An arginine, charged amid mostly nonpolar neighbors, marked the binding site on this glutathione S-transferase from the grass family (Poaceae). The starting binder was a helical miniprotein of 71 residues.

Target sequence: MAGGDDLKLLGAWASPFVTRVKLALNFKGLSFEDVEEDLSNKSELLLSSNPVHKKVPVLVHNGKPICESVIIVQYIDEAFAGIGPSLLPSDPYERAIARFWAAYIDDKLVTPWV

Starting binder: SSYLVDELAELLKEGKIDERLYKKIYEVYNYFVERRQIYAVIILVANLAFVLKIDKKTQEKIFKLVKKRFQ

Folding the sequences together gives this model.
């Protein structure tokens, strides 16, 4: 990629939290290094990049780690604004409504269905 | 290749989800797609893949089809 953006995703394919980040990157058409962690033997990169929780996903953007799946998705939308479709609307009210539905889905619509 | 709806229909035929769950997922997914709510669709699809225990290869196919729905 001309422009010098280096993206690494520290993840695990079965994690829904990692899947959110992969979907966001794919929607934006962004190339990334997909690093599959062994969660029973976490890498030194993972432990140093997320020392607080020591969990995936972690997006490492130009050597700078971003943690927490929802934070990472919104970071991708903001840092790569204008590349691919916007993931969230820009209008503050519409943005709040979109976040409400995402939180509702997470808490109410899918988890209780299982 | 198939759409997310087609994949859900196969899960229904296999007995992995019932008709009520299929109908509810279909309605919620289309609601967000029609409103171009990509953020909500990302959360929904990621949660569904996990809850329904969809294998890695099938997940990758579904993710490509979901993206195409917004092109």
């Amino acid at each position: 990629m001309a422009g010098g953006d280096d993206l690494k995703l520290l993840g695990a394919w079965a994690s829904p939290f990692v899947t959110r980040v992969k979907l966001a990157l794919n929607f934006k058409g962004l190339s990334f290094e997909d690093v599959e962690e062994d969660l029973s033997n976490k890498s030194e990169l993972l432990l140093s990049s997320n020392p607080v929780h020591k969990k995936v996903p972690v997006l490492v953007h130009n050597g700078k780690p971003i943690c927490e799946s929802v934070i990472i998705v919104q970071y991708i939308d903001e840092a790569f604004a204008g590349i691919g479709p916007s993931l969230l609307p820009s209008d503050p009210y519409e943005r709040a409504i979109a976040r409400f539905w995402a939180a509702y889905i997470d808490d109410k619509l899918v988890t209780p269905w299982v | 290749s198939s759409y997310l709806v087609d994949e859900l229909a196969e899960l229904l035929k296999e007995g992995k989800i019932d008709e009520r769950l299929y109908k509810k997922i279909y309605e919620v997914y289309n609601y967000f797609v029609e409103r171009r709510q990509i953020y909500a669709v990302i959360i929904l699809v990621a949660n569904l893949a996990f809850v329904l225990k969809i294998d890695k290869k099938t997940q990758e196919k579904i993710f490509k089809l979901v993206k195409k729905r917004f092109q």

All structures and outcomes here were computed predictions, not measurements. Each variant was compared with its parent, the best design up to that point.

The arginine was the target's R20. The binder's third helix ran past it, reaching from the target's F27 and L87 at one end to V110 and W113 at the other. The second helix lay against the target's W101, L109 and W113, and the fourth against its T19, L23 and F27.

## Variant 1: A46L

The binder's A46, in the third helix, packed against the target's T19 and R20. With leucine there, the design was predicted to bind much more weakly. L46 found no stable contact, and the binder's N47 lost its hydrogen bond to R20. The larger side chain probably did not fit where a methyl group had sat.

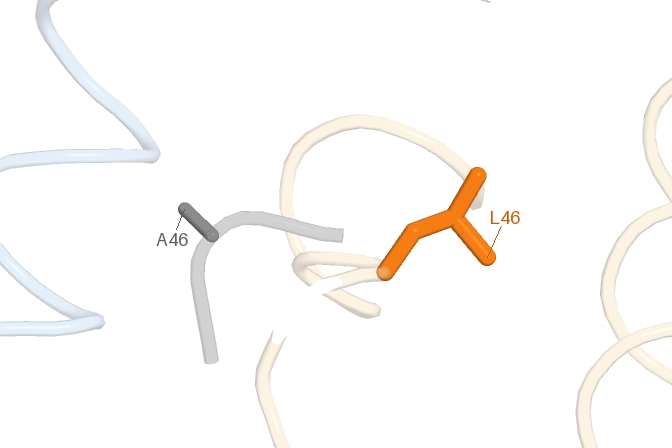
A46L, with the old binder overlaid on the new pose, the old side chain gray and the new one orange; target residues, blue in close-ups, are too distant to appear here. Dashes in these pictures mark polar contacts in a single prediction; the text counts only contacts that most of the models share.

## Variant 2: N47E+Q59Y

The binder's N47 hydrogen-bonded to the target's R20 and D106 and touched V110, while Q59, in the fourth helix, only grazed the target's W13 and T19. Predicted binding was much weaker. E47 formed a salt bridge with R20 but brought its negative charge close to D106, and Y59 packed on T19. A neutral amide may suit these opposite charges better than an acid does, though the tyrosine could also have contributed.

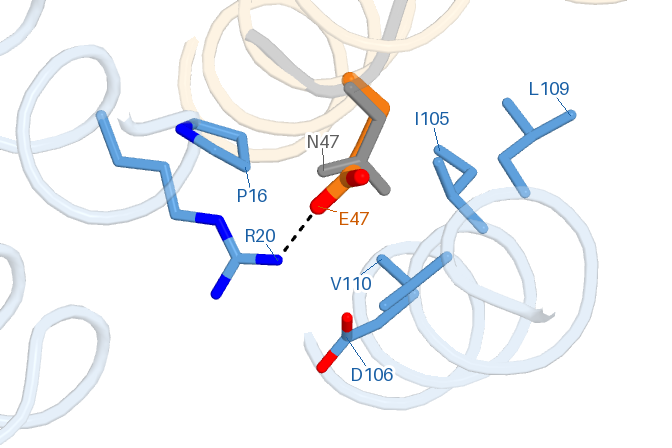
N47E among the target's R20, D106, L109 and V110.

## Variant 3: I43V

I43, in the binder's third helix, rested against the target's R20 and D106. Shortening it to valine left predicted binding about the same. V43 kept both contacts and also touched the target's I105, so a smaller branched side chain seemed sufficient. The substitution was not kept.

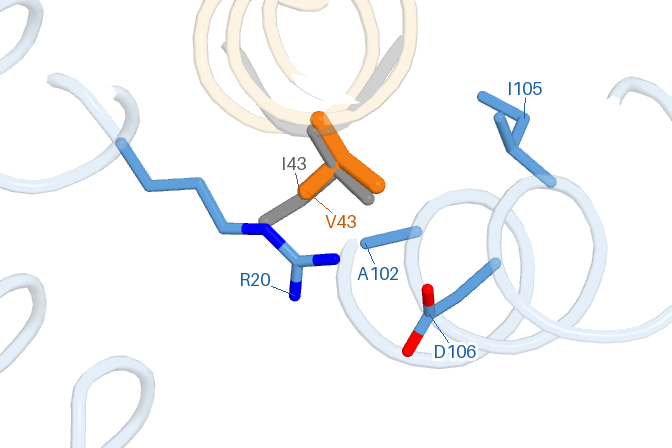
I43V beside the target's R20, A102, I105 and D106.

## Variant 4: V28L

V28, in the binder's second helix, packed on the target's L109. The leucine variant was predicted to bind more tightly and became the parent. L28 lay against the target's W101 and Y104 instead, and the binder's I17 gained contact with W113. Leucine's longer reach probably let it cover these aromatic rings.

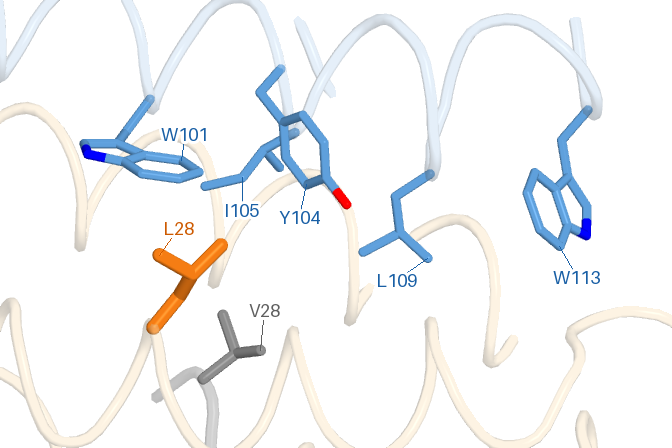
V28L with the target's W101, Y104, I105, L109 and W113.

## Variant 5: Q37L

Q37, in the loop before the binder's third helix, only brushed the target's L87 and A98. Leucine made no appreciable difference to predicted binding and was not adopted. It merely skimmed the target's A98 and W101, probably burying too little surface to help.

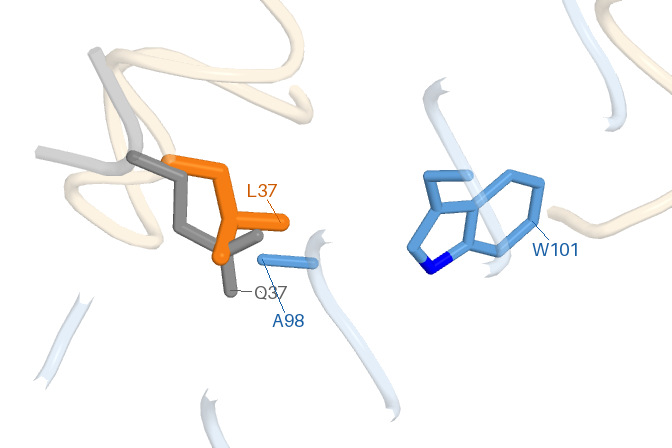
Q37L near the target's A98 and W101.

## Variant 6: A46Y

Tyrosine replaced the binder's A46, which sat against the target's T19 and R20. This variant was predicted to bind far more weakly. Y46 reached the target's P16, F17 and R20, but the binder's neighboring V45 lost contact with L23. As with leucine, the bulk likely disturbed the close seating of the helix, despite the new contacts.

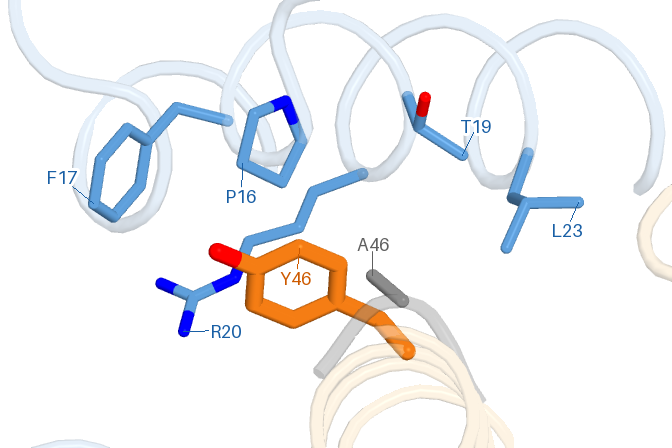
A46Y among the target's P16, F17, T19, R20 and L23.

## Variant 7: N47S+F50L

In the parent, N47 hydrogen-bonded to the target's R20 and D106 and touched I105, L109 and V110. The binder's F50 covered the target's P16, V110, W113 and V114. The pair was predicted to bind more weakly. S47 retained only L109, without either hydrogen bond, and L50 retained only P16. Both side chains seemed too small to span their partners, and either could have caused the loss.

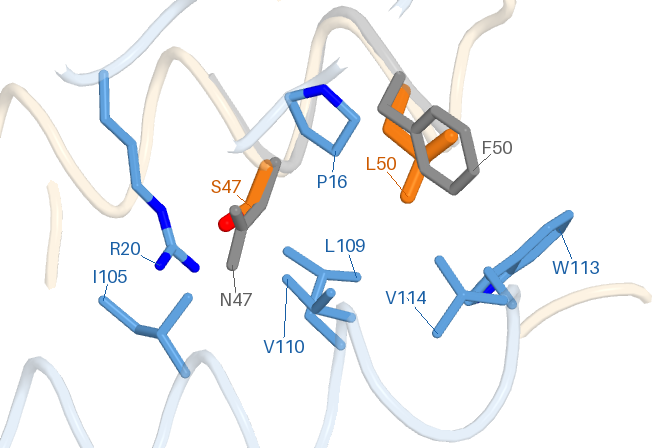
N47S+F50L with the target's P16, R20, L109, V110, W113 and V114.

## Variant 8: I43E+L48R

The binder's I43 packed on the target's R20 and A102, and L48 on L109. With both made charged, the design was expected to bind more weakly. E43 formed a salt bridge with R20 but lay near the target's like-charged D106, while R48 held no lasting contact. Repulsion from D106 was a plausible cost, as with E47, but was not separable from the arginine's effect.

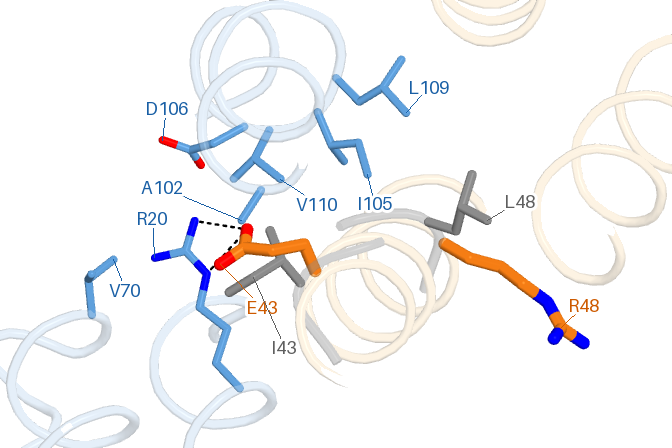
I43E+L48R near the target's R20, A102, I105, D106 and L109.

## Variant 9: L11S+L48A

L11, in the binder's first helix, scarcely reached the target's W113, and L48 touched L109. Predicted binding was essentially unchanged, and the parent stayed. Neither S11 nor A48 kept a stable contact, which suggested that both leucines contributed little to the interface.

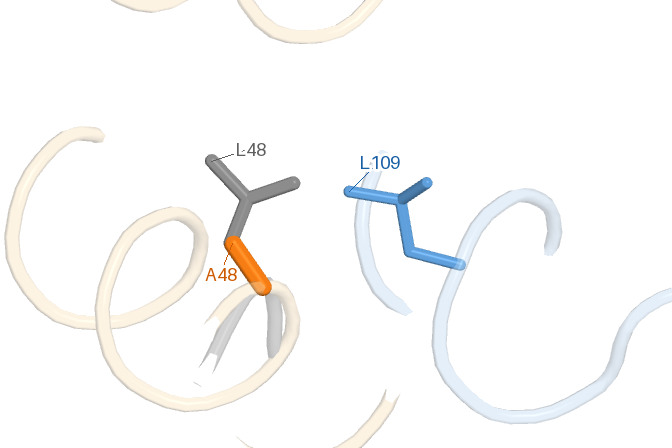
L48A beside the target's L109.

## Variant 10: I25H+V51F

I25, in the binder's second helix, touched the target's L109, and V51, in the third, packed on L109 and W113. Together the substitutions weakened predicted binding. H25 still met L109, and F51 added the target's V110, but the binder's I17, L21 and K24 lost contacts. Similar losses had accompanied neutral variants, so the contacts did not settle the cause. A polar histidine or a bulky ring may have fitted this nonpolar patch poorly.

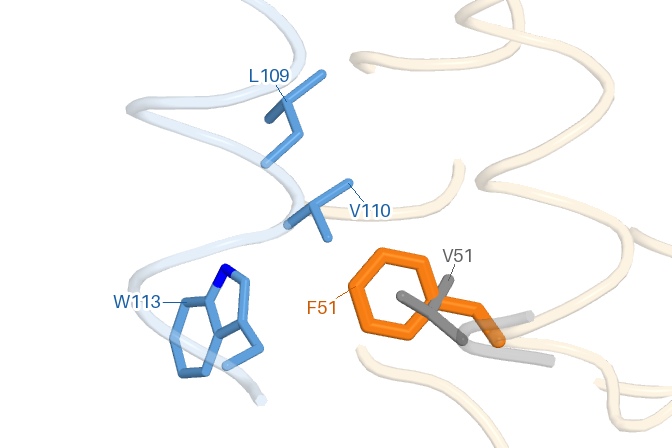
V51F against the target's L109, V110 and W113.

## Variant 11: F70L

F70, near the end of the binder's fourth helix, lay on the target's F27. The leucine variant was predicted to bind about as tightly as the parent and was not carried forward. L70 kept the contact, so an aromatic ring appeared unnecessary here.

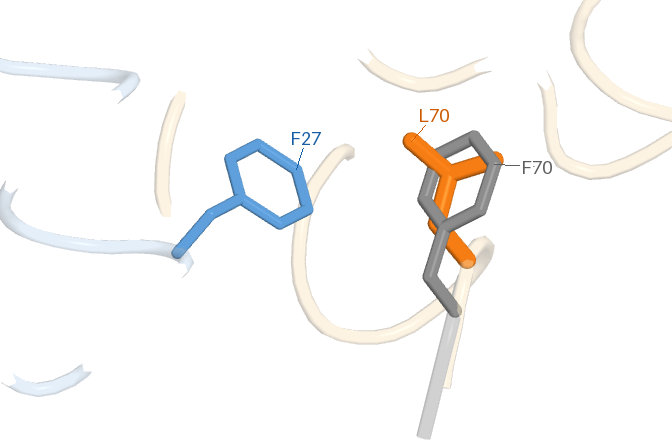
F70L next to the target's F27.

## Variant 12: Y39R+L44Q

The binder's Y39 nestled among the target's V73, L87, L88, R99 and A102, with a hydrogen bond between its backbone and that of L87. The binder's L44 packed on the target's I105. The variant was predicted to bind much more weakly. It could not be placed on the target with confidence, so its contacts were unknown. Putting a positive charge near R99 and a polar amide against I105 could each have been costly.

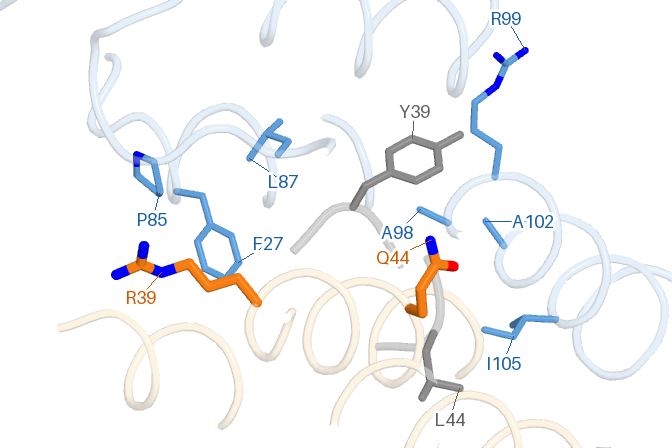
Y39R+L44Q overlaid on the parent's pose, near the target's L87, R99, A102 and I105.

## Variant 13: K24F+F70I

K24, in the binder's second helix, lay along the target's W101 and Y104, and F70 touched F27. The prediction was for weaker binding. F24 kept only Y104, which the binder's L28 no longer reached, while I70 still met F27. The rigid ring may have displaced L28, although a cost from isoleucine could not be excluded.

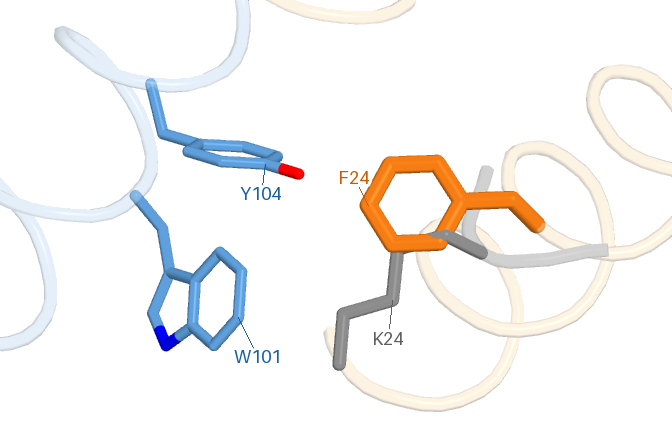
K24F beside the target's W101 and Y104.

## Variant 14: Y39K

Lysine alone replaced the binder's Y39, in its pocket of target residues V73, L87, L88, R99 and A102. Predicted binding became far weaker. K39 preserved the backbone hydrogen bond and the contacts with V73, L87 and L88, but no longer packed on R99 or A102, and its charge lay near that of R99. Lost ring packing and repulsion were the likely reasons, and would fit the earlier arginine variant too.

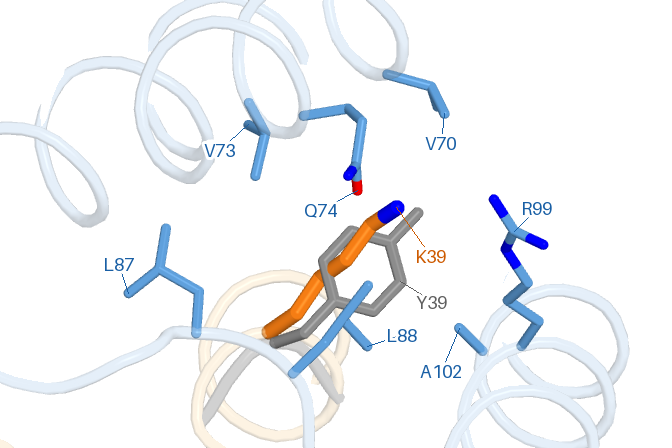
Y39K among the target's V73, Q74, L87, L88, R99 and A102.

## Variant 15: I42W

The binder's I42 was enclosed by the target's R20, L23, A24, F27 and L87. With tryptophan, the design was predicted to bind much more weakly. No reliable bound arrangement emerged, probably because the indole was too large for a pocket that isoleucine already filled.

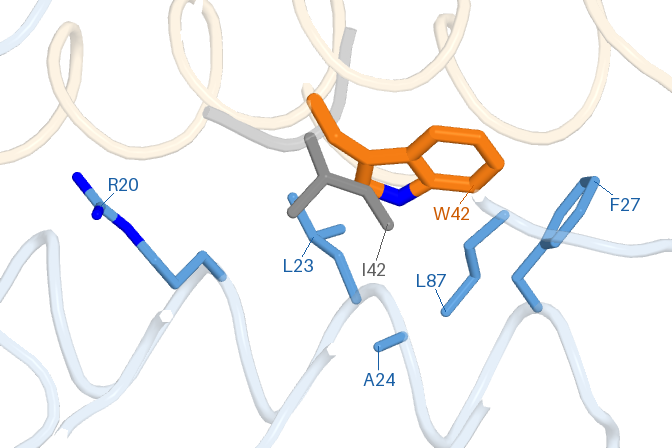
I42W with the target's R20, L23, A24, F27 and L87.

## Variant 16: A46G+F70Y

The binder's A46 packed on the target's T19 and R20, and F70 on F27. This combination was predicted to bind more weakly. G46 made only glancing contact with the target's P16, T19 and L23, while Y70 stayed on F27. Glycine removed the methyl group's packing and tends to destabilize helices, making it the likelier cause, though it was not tested alone.

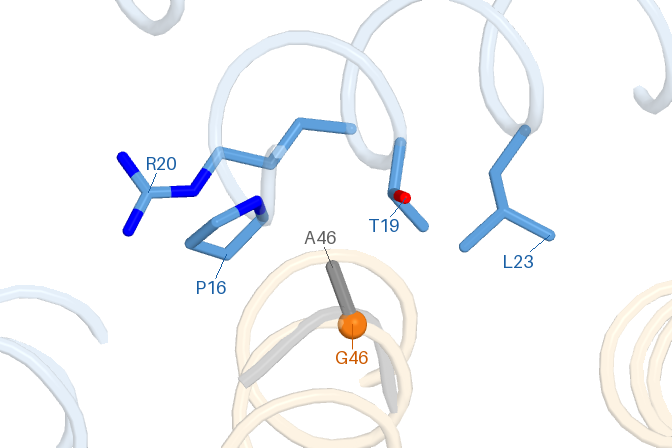
A46G facing the target's P16, T19, R20 and L23.

## Variant 17: L48Y

Tyrosine replaced the binder's L48, which touched the target's L109. The modelled complex bound more weakly than the parent. Y48 still met L109 and found no new partner. The contacts offered no clear explanation, but since alanine had been tolerated, added bulk may have unsettled the neighboring binder helices.

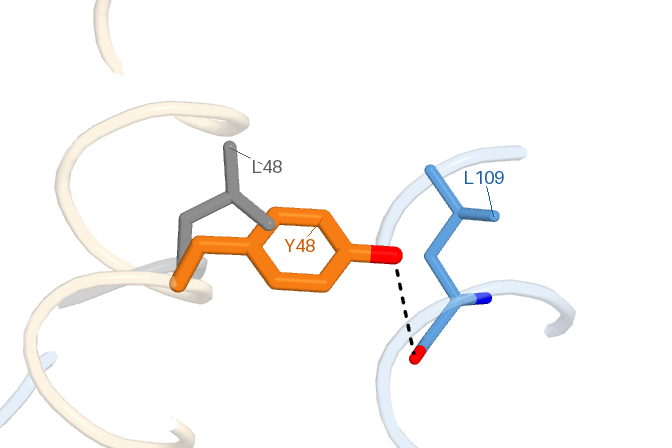
L48Y against the target's L109.

## Variant 18: I17L+V51I

I17, in the loop after the binder's first helix, touched the target's W113, and V51 packed on L109 and W113. The variant was predicted to bind more tightly, and both substitutions were kept. L17 had no stable target contact, while I51 retained both partners. The binder's S2 and V5 moved onto the target's Y104, with S2 also touching W101, as L21 and K24 lost contacts.

Isoleucine may have filled the space by L109 and W113 better, or L17 may have repositioned the first helix, but neither was tested alone. The same S2 and V5 contacts had appeared with I43E+L48R, so they were not enough to explain the gain.

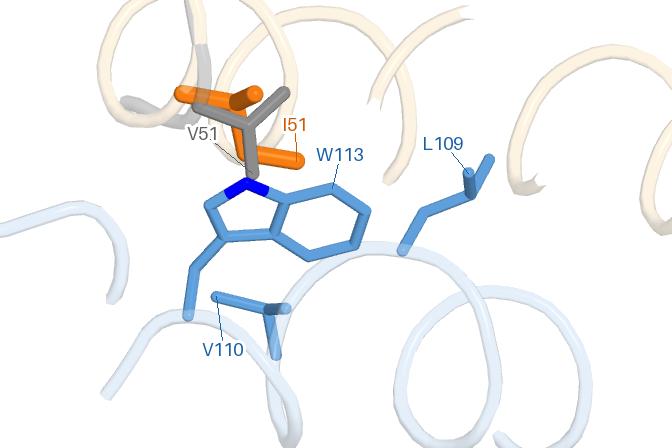
V51I against the target's L109, V110 and W113.

## The resulting design

The best design carried I17L+V28L+V51I and was predicted to bind much more tightly than the starting binder.

Final binder: SSYLVDELAELLKEGKLDERLYKKIYELYNYFVERRQIYAVIILVANLAFILKIDKKTQEKIFKLVKKRFQ

Its interface was modelled with confidence. The binder's first helix now lay along the target's W101, Y104, K108, L109 and W113, with D6 hydrogen-bonded to Y104. Of the second helix, only F32 remained a clear contact, so L28's role appeared to have changed since its introduction.

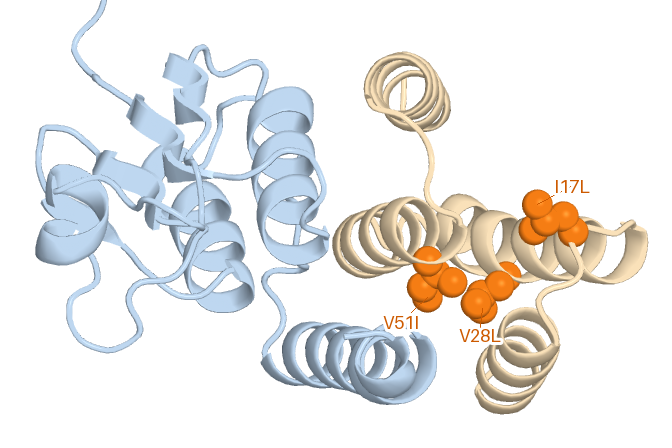
The final complex, with the target pale blue, the binder pale orange and the side chains that differ from the start as orange spheres.

## What the predictions favored

The binder's third helix carried the core of the interface. There the predictions favored tyrosine at 39 in the pocket by the target's L88 and R99, isoleucine at 42 between L23, F27 and L87, and alanine at 46 against T19 and R20. Paired substitutions gave less direct support for asparagine at 47, bridging the target's R20 and D106, and phenylalanine at 50, spanning P16 to V114.

Around that core, medium-sized aliphatic side chains did well: leucine at binder position 28, isoleucine or valine at 43, and possibly isoleucine at 51. Position 70 accepted leucine as readily as phenylalanine, and positions 11, 37 and 48 seemed to add little.

The predictions disfavored extra bulk at binder positions 42, 46 and 48, and positive charge at 39. With less certainty, they also disfavored glycine at 46 and acids at 43 or 47, where a salt bridge to the target's R20 came with a like charge beside D106.